# A helical minibinder against a bacterial carbon-nitrogen hydrolase

The target was a bacterial protein of the carbon-nitrogen hydrolase family. Its binding site combined loops and helices around a small hydrophobic patch with a charged rim.

Target sequence: MRGKLKILAYQPLITQVKSAAQKRAHVRNIVQFLEASCQQEPDIDLILLPELTTIEYSANSFANLSELTEPLLGETFTEMATLAKKVGCAVSYGFPQVKNGSYFISQAVVGPSGECVANYSKLHLAQFGASMEQEYFSRGSKLAVFEWEGVRFGIIICYDFRFSELIRVLVNTHQVDVILHPVAFTKDGSFASWHHFAICRALEYQVYFLSINRAGEMWGNSILCPPWIDDHVQPTILSEKEEAHLFIIDKNSIRAARETYPFRLDKLADYTALEIGDRD

Starting binder, 72 residues: NKFIDELIELTEDTIERAKNLAENLEISLQWLKDGEIEEAQEQLDDVAESAEYLVNTFAKELQEIYEAEAAS

Predicted starting complex, target first:
């Protein structure tokens, strides 16, 4: 379907995943659930899974990263490629990635031919509240942008979204229409601001902004933001429970918002050249 | 038979991972032919690391299956 895409956003329960065997079983369960969901919902274009889909977000799992990390084309990639081929869609999933002995918080996108479409390693590692990512992971160094079914996607992970300059570059320089935002937001002191930032990013840059979290009482509340909000269109907010949600991306809605409210045409070329007004 | 079933599963999984490596290596080859050198080099590095990982994990899991059978 040109111009409209079906995104299956899955908020999985991720617990008891601290060993390679537990990871393998967990991935198989996710794949089985998604296969069944896609049989009920034909013509899915992309499946969206959260940050570190394959492992529990905990100090215990991070202490065991030597066992839990994978290279890009590892076991989980193979399982997701098999799913992608079977369903005929792209699959975006998170995993702890090893590259040259360093560990990264990464997202991979695999297409329906089993090809790697994108690989992103998190640029901004959180080291506050419940997060201790700088202790276990290295930061990435590159943007991830890909085109799928005529729609241009950017990938950021969790804490990355706090940095408006990153989103500005993705949208303004690289013409991204949809931001995929896999997260692992637990209910700590920073949780309450999450939805406000996500909505702001979608509205200010006039893009779809899709935050997907894991399930659980201390997690959940994934938010799928449209490029404009009015009496007829509101963000979709998921529960705290394990669930999948079918979300429709409409490229024409993005164009309509940008034509009606032409922020990019109205902005100044250089705000830094502005002087503070004299009061004589 | 658990032993045979585990060997079959490991073998099937390994075949699929090898196919995925080859498919992504073919993409890198096409990028090289098209002059997309930087992208090709990055993916060649990823494929090489993934191939090393495949060999190591296959060898380890195979040995574990043999050891479990010998212990039963």
């Amino acid at each position: 379907m040109r111009g409209k895409l079906k995104i299956l956003a899955y908020q999985p329960l991720i617990t008891q995943v601290k060993s390679a065997a537990q990871k393998r079983a967990h991935v198989r369960n996710i794949v089985q659930f998604l296969e069944a969901s896609c049989q009920q919902e034909p013509d899915i274009d992309l499946i969206l899974l959260p940050e570190l889909t394959t492992i529990e977000y905990s100090a215990n799992s991070f202490a065991n990263l030597s066992e839990l990390t994978e290279p890009l084309l590892g076991e989980t990639f193979t399982e997701m490629a098999t799913l992608a081929k079977k369903v005929g869609c792209a699959v975006s999933y998170g995993f702890p990635q090893v590259k040259n002995g360093s560990y990264f918080i990464s997202q991979a996108v695999v297409g329906p031919s089993g090809e790697c479409v994108a690989n992103y390693s998190k640029l901004h590692l959180a080291q506050f509240g419940a997060s201790m990512e700088q202790e276990y992971f290295s930061r990435g160094s590159k943007l991830a942008v890909f085109e799928w079914e005529g729609v241009r996607f950017g990938i950021i992970i969790c804490y990355d979204f706090r940095f408006s300059e990153l989103i500005r570059v993705l949208v303004n320089t690289h013409q991204v229409d949809v931001i995929l935002h896999p997260v692992a937001f637990t209910k700590d002191g920073s949780f309450a601001s999450w939805h406000h930032f996500a909505i702001c990013r979608a509205l200010e840059y006039q893009v779809y902004f899709l935050s997907i979290n894991r399930a659980g009482e201390m997690w959940g509340n994934s938010i799928l933001c449209p490029p404009w909000i009015d009496d007829h269109v509101q963000p979709t907010i998921l529960s705290e429970k394990e669930e999948a949600h079918l979300f429709i991306i409409d490229k024409n809605s993005i164009r309509a918002a940008r034509e009606t409210y032409p922020f990019r045409l109205d902005k100044l070329a250089d705000y830094t050249a502005l002087e503070i007004g004299d009061r004589d | 038979n658990k032993f045979i079933d585990e060997l079959i599963e490991l073998t099937e999984d390994t075949i699929e991972r090898a196919k995925n490596l080859a498919e992504n290596l073919e993409i890198s080859l096409q990028w090289l032919k098209d002059g997309e050198i930087e992208e090709a080099q990055e993916q060649l590095d990823d494929v090489a690391e993934s191939a090393e990982y495949l060999v190591n994990t296959f060898a380890k899991e195979l040995q574990e299956i043999y050891e479990a059978e010998a212990a039963s």

All structures and outcomes here came from computation, not experiment.

The binder's first helix lay across target L73, F77 and T78, while its second followed the target loop from P71 to L73. Each variant was made from, and compared with, the baseline, meaning the best binder so far.

## The loop contacts and the approach to target T78

The predicted effect of E49->K was strongly unfavorable for binding. In the second helix, E49 had rested against target K99 and hydrogen-bonded to the backbone of target N100. The variant could not be placed reliably, perhaps because lysine brought a like charge up to K99.

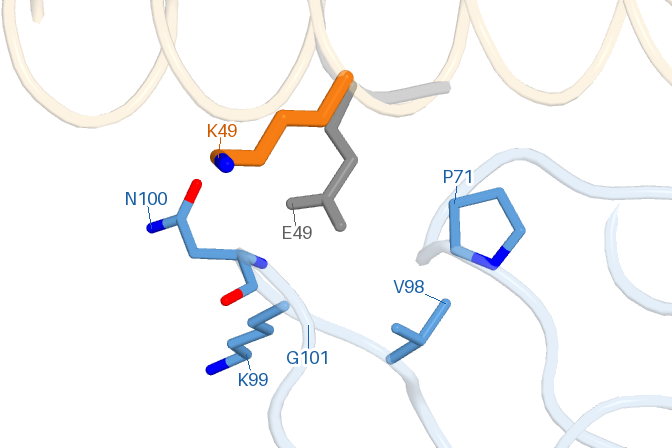
E49->K laid onto the earlier pose near target K99 and N100, with the old side chain gray, the new one orange and target residues blue. Dashes in these pictures mark polar contacts in a single prediction; the discussion ignores those that don't recur across predictions.

Introduced together, R17->E, V47->I and E49->H severely compromised predicted affinity. Binder R17 had leaned on target E75 and T78, and V47 had only grazed target L73. No dependable pose emerged. Repulsion from target E75 and loss of the glutamate at 49 were both plausible causes.

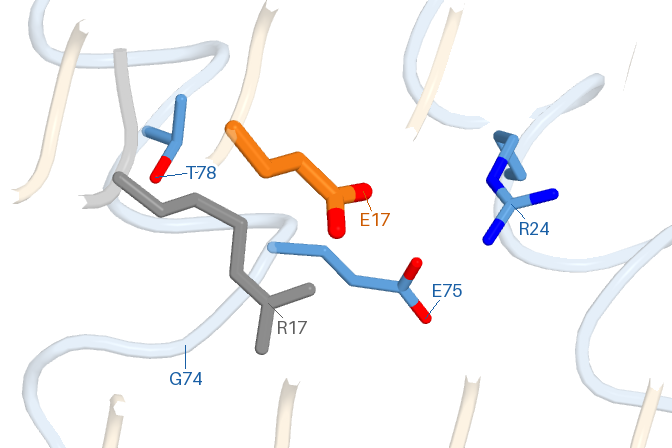
R17->E beside target R24, E75 and T78.

Once E9->D, R17->P and E49->A were in place, the binder was predicted to bind far more loosely. Binder E9 had formed a salt bridge with target R28, but the variant's contacts were uncertain. Proline may have disrupted the first helix, and alanine had no side-chain group to bond with target N100.

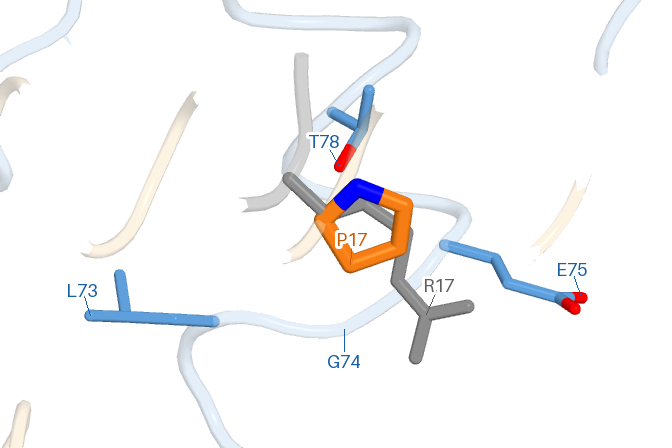
R17->P near target L73, E75 and T78.

If I had to sum up the prediction for E16->S, R17->Y and S50->Y, it would be "much worse". Binder E16 had merely brushed target T78, whereas S50 had nestled against target P71 and L73, hydrogen-bonding to the L73 backbone. The variant had no convincing placement, and either new ring might have crowded the interface.

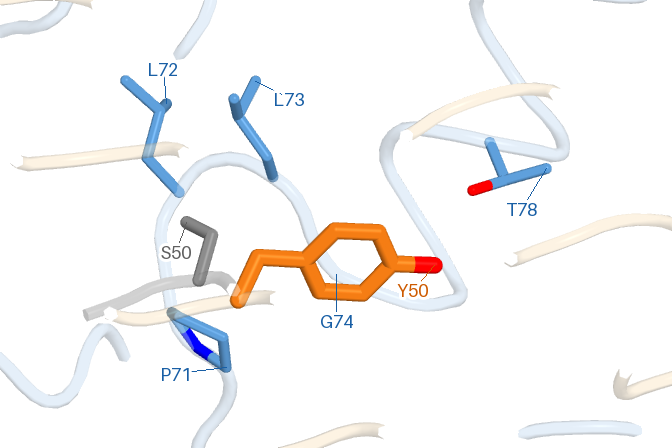
S50->Y, one of three mutations, beside target P71, L72 and L73.

Following S50->Y alone, the binder was expected to bind far more weakly. This one mutation sufficed to lose a reliable pose. I inferred that serine fitted a tight space against the target loop, where tyrosine could neither fit nor reproduce the backbone hydrogen bond. The starting design remained the baseline.

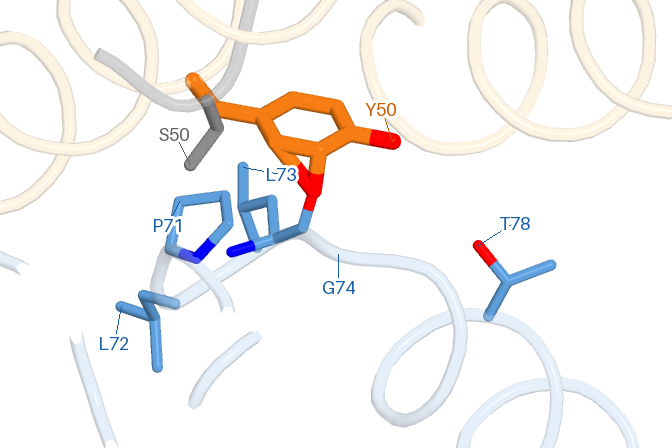
S50->Y against the target loop from P71 to G74.

In terms of predicted binding, R17->S was a large improvement over the baseline. Arginine's packing against target E75 and T78 gave way to a hydrogen bond with T78. Binder E23 and N24 gained contact with target E115, although E23 lost its salt bridge to target K85. The shorter side chain probably let the helix settle more comfortably, and it was carried forward.

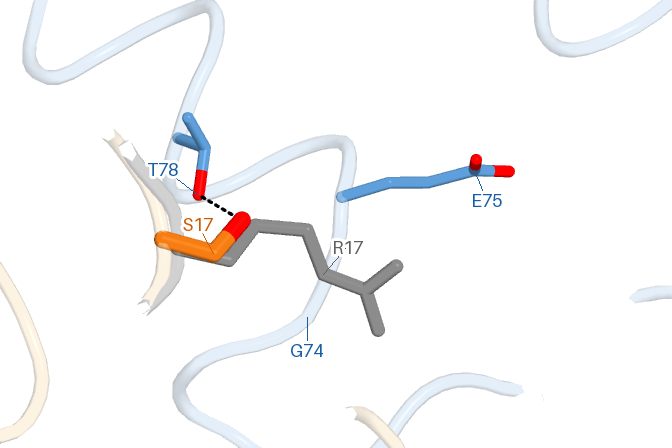
R17->S beside target G74, E75 and T78.

## The hydrophobic patch and its surroundings

The combined effect of N20->V, N24->H and E61->R was computed to be favorable for binding. Binder N20 had touched only target F77, while valine also reached L73 and T78, a sensible match for this largely nonpolar surface. Histidine at 24 added contact with target F77 and kept the hydrogen bond to the C116 backbone, losing the one to G114.

In the second helix, position 61 traded a salt bridge with target R24 for one with E75, despite the nearby positive charges of R24 and R28. Binder E23 returned from target E115 to K85, and binder Y53 picked up target E70. All three mutations entered the baseline, their separate contributions unknown.

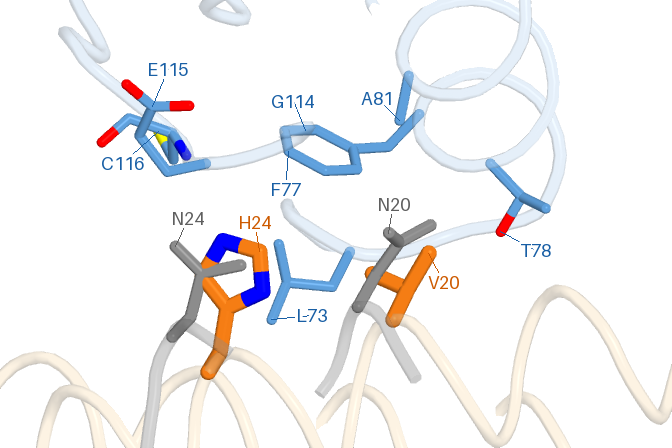
N24->H and N20->V near target L73, F77, T78, E115 and C116.

Introduced into this baseline, Y53->R compromised predicted affinity. The tyrosine had covered target E70, P71 and G74. Arginine retained P71 and hydrogen-bonded to the target T69 backbone, which apparently did not repay the loss of the ring's broad contact. Tyrosine stayed.

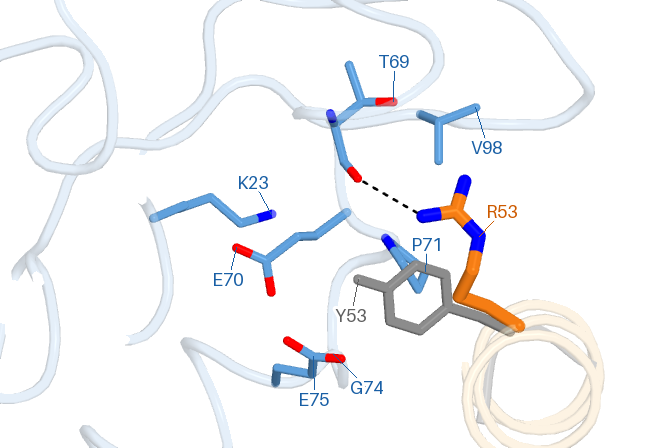
Y53->R beside target T69, E70, P71 and G74.

Once W31->R was made, the binder was predicted to bind about as before. This first-helix tryptophan had no persistent target contact, and arginine added a salt bridge to target E115. Such pairs often yield little where water competes for the charges, which may have applied here. The mutation was not kept.

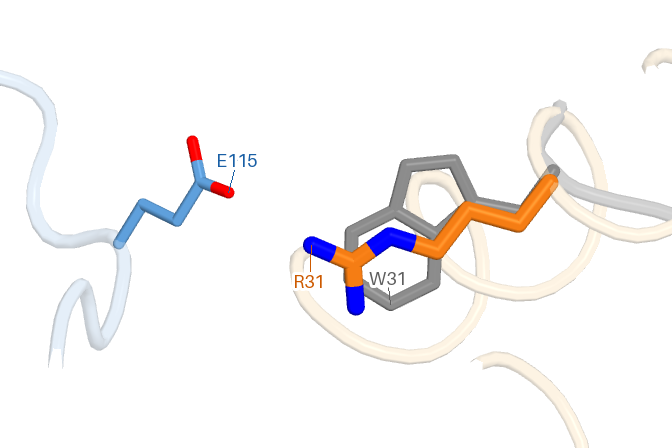
W31->R with target E115.

In a word, the prediction for E9->Y, D13->Q and E49->W was "worse". Both binder salt bridges to target R28 disappeared: Y9 instead lay against R28 and hydrogen-bonded to target E79, while Q13 scarcely reached the target. Binder W49 touched target N100 but lacked the backbone hydrogen bond and the K99 contact. Losses at either end could have been responsible, and the baseline stood.

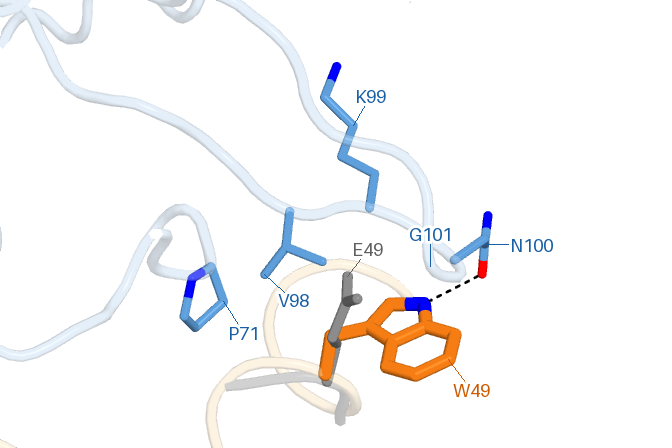
E49->W near target K99, N100 and G101.

Following E16->G, modelled binding was about as strong as before. Glutamate and glycine both only skimmed target T78, so there was apparently little interaction to lose. The baseline kept E16.

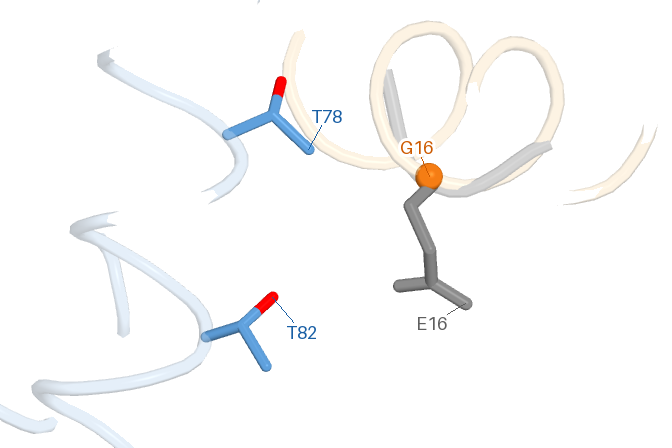
E16->G near target T78 and T82.

For predicted binding, H24->L with R61->S was a large step backward. No trustworthy pose remained. Leucine could not offer histidine's side-chain hydrogen bonding near the target C116 backbone, and serine could not form the salt bridge to target E75. I suspected position 24, given its place on the patch, but the pair did not isolate it.

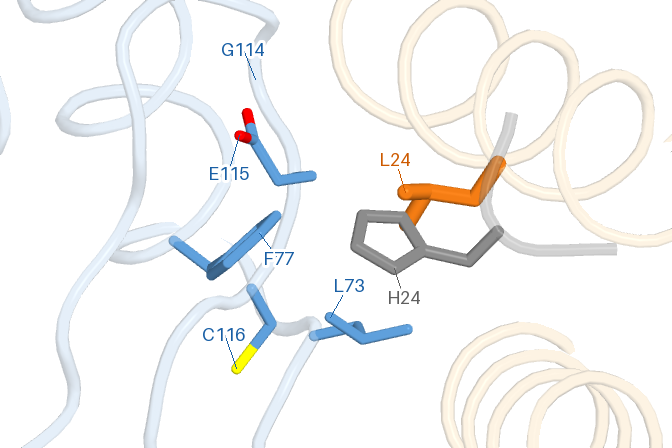
H24->L among target L73, F77, E115 and C116.

The computed effect of E23->L with Q43->M was favorable for binding. Position 23 exchanged its salt bridge to target K85 for packing against G114 and E115. In the second helix, Q43 had made no lasting contact, and methionine lightly touched target L73 and C116. Extra nonpolar contact at the patch's edge may have helped, through either residue or both. The pair joined the baseline.

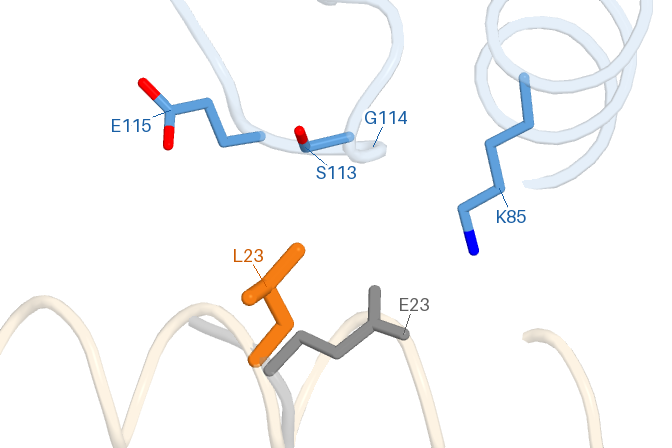
E23->L near target K85, G114 and E115.

## Polar contacts at the rim and center

Introduced alone, E9->D left predicted affinity essentially conserved. The shorter acid lost the salt bridge to target R28, suggesting that this bridge was dispensable, possibly because binder D13 also paired with R28. The baseline was unchanged.

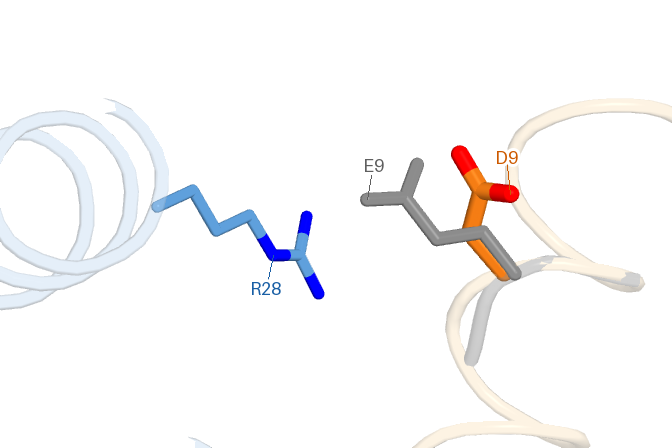
E9->D with target R28.

With E9->I and E42->P in place, the binder was expected to hold the target much as before. Isoleucine only grazed target R28, and proline gave up the salt bridge to target K142. Neither rim interaction seemed essential, though the contacts did not explain why the second helix tolerated proline. Neither mutation was retained.

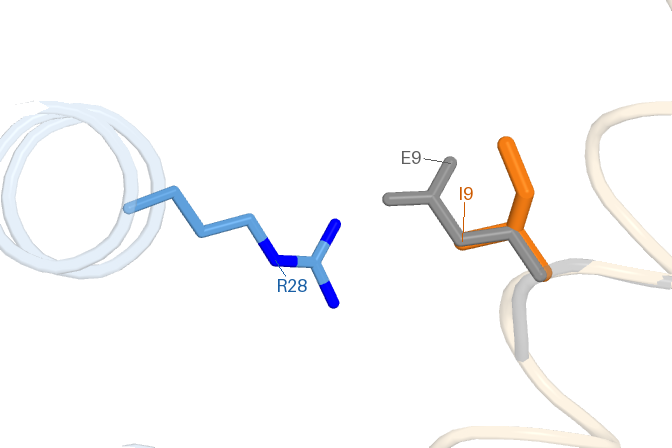
E9->I with target R28.

My one word for the predicted effect of S17->N would be "neutral". Asparagine kept the hydrogen bond to target T78, packed against it and added a bond to the target L73 backbone. Meanwhile, binder Y53 lost target G74 and E75, and binder T57 also lost E75. The gains and losses may have cancelled, and serine stayed.

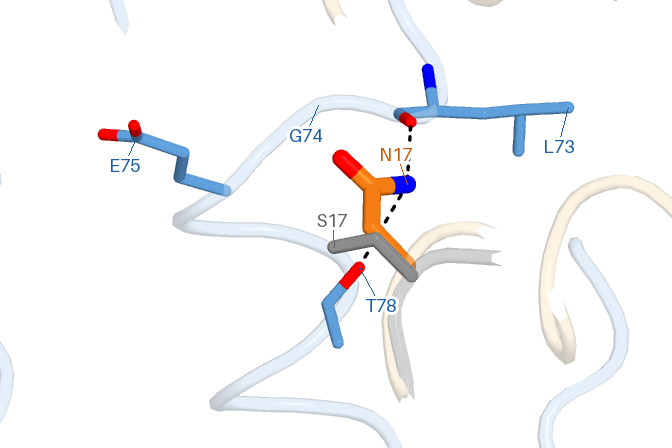
S17->N beside target L73, G74, E75 and T78.

Following E42->S and S50->M, the binder was predicted to bind much more weakly. S42 lost the bridge to target K142. M50 still touched target L73 but lost the backbone hydrogen bond and the P71 contact, and binder L21 also came away from L73. Since removing the K142 bridge had been tolerated earlier, bulk at position 50 was the likelier cause, as with tyrosine.

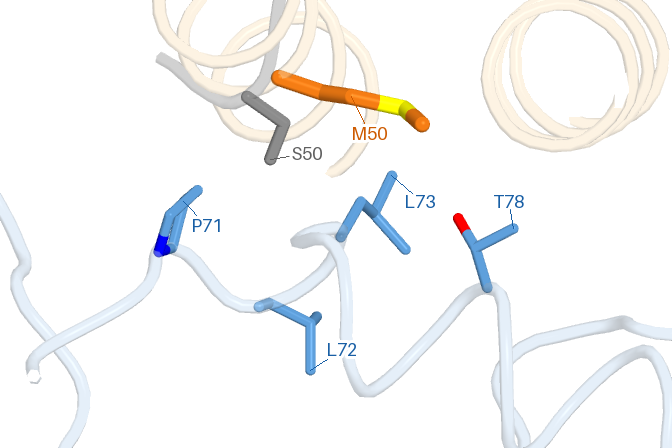
S50->M beside target P71, L72 and L73.

## The whole interface

The best design carried R17->S, N20->V, E23->L, N24->H, Q43->M and E61->R, and its predicted binding was far better than that of the start, with a confidently modelled interface.

Final sequence: NKFIDELIELTEDTIESAKVLALHLEISLQWLKDGEIEEAQEMLDDVAESAEYLVNTFAKRLQEIYEAEAAS

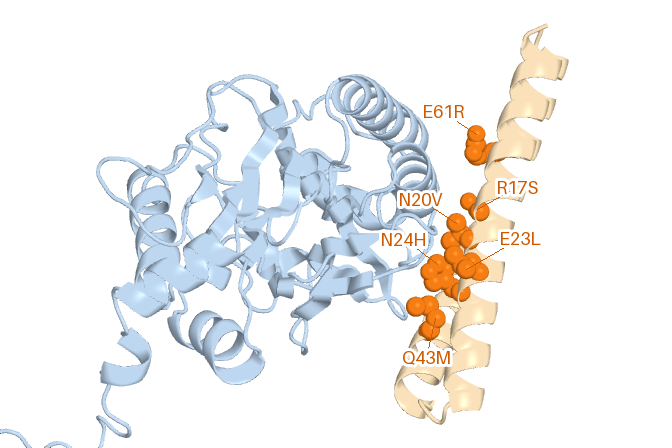
The final complex, with the target pale blue, the binder pale orange and side chains that differ from the start as orange spheres.

The predictions favored a binder that covered target L73 and F77 while hydrogen-bonding to the surrounding backbone. The clearest preferences were for a short polar residue at binder position 17, serine or asparagine facing target T78, a small serine at 50, and tyrosine over arginine at 53. Glutamate also fared best at 49, beside target K99 and N100.

Binder V20 and H24, alongside L21, covered the patch, with L23 and M43 at its edge, although these mutations and R61 were supported only in groups. Salt bridges from binder positions 9, 31 and 42 seemed to matter little. Above all, the predictions argued against bulk at 50, lysine at 49 and a long arginine at 17.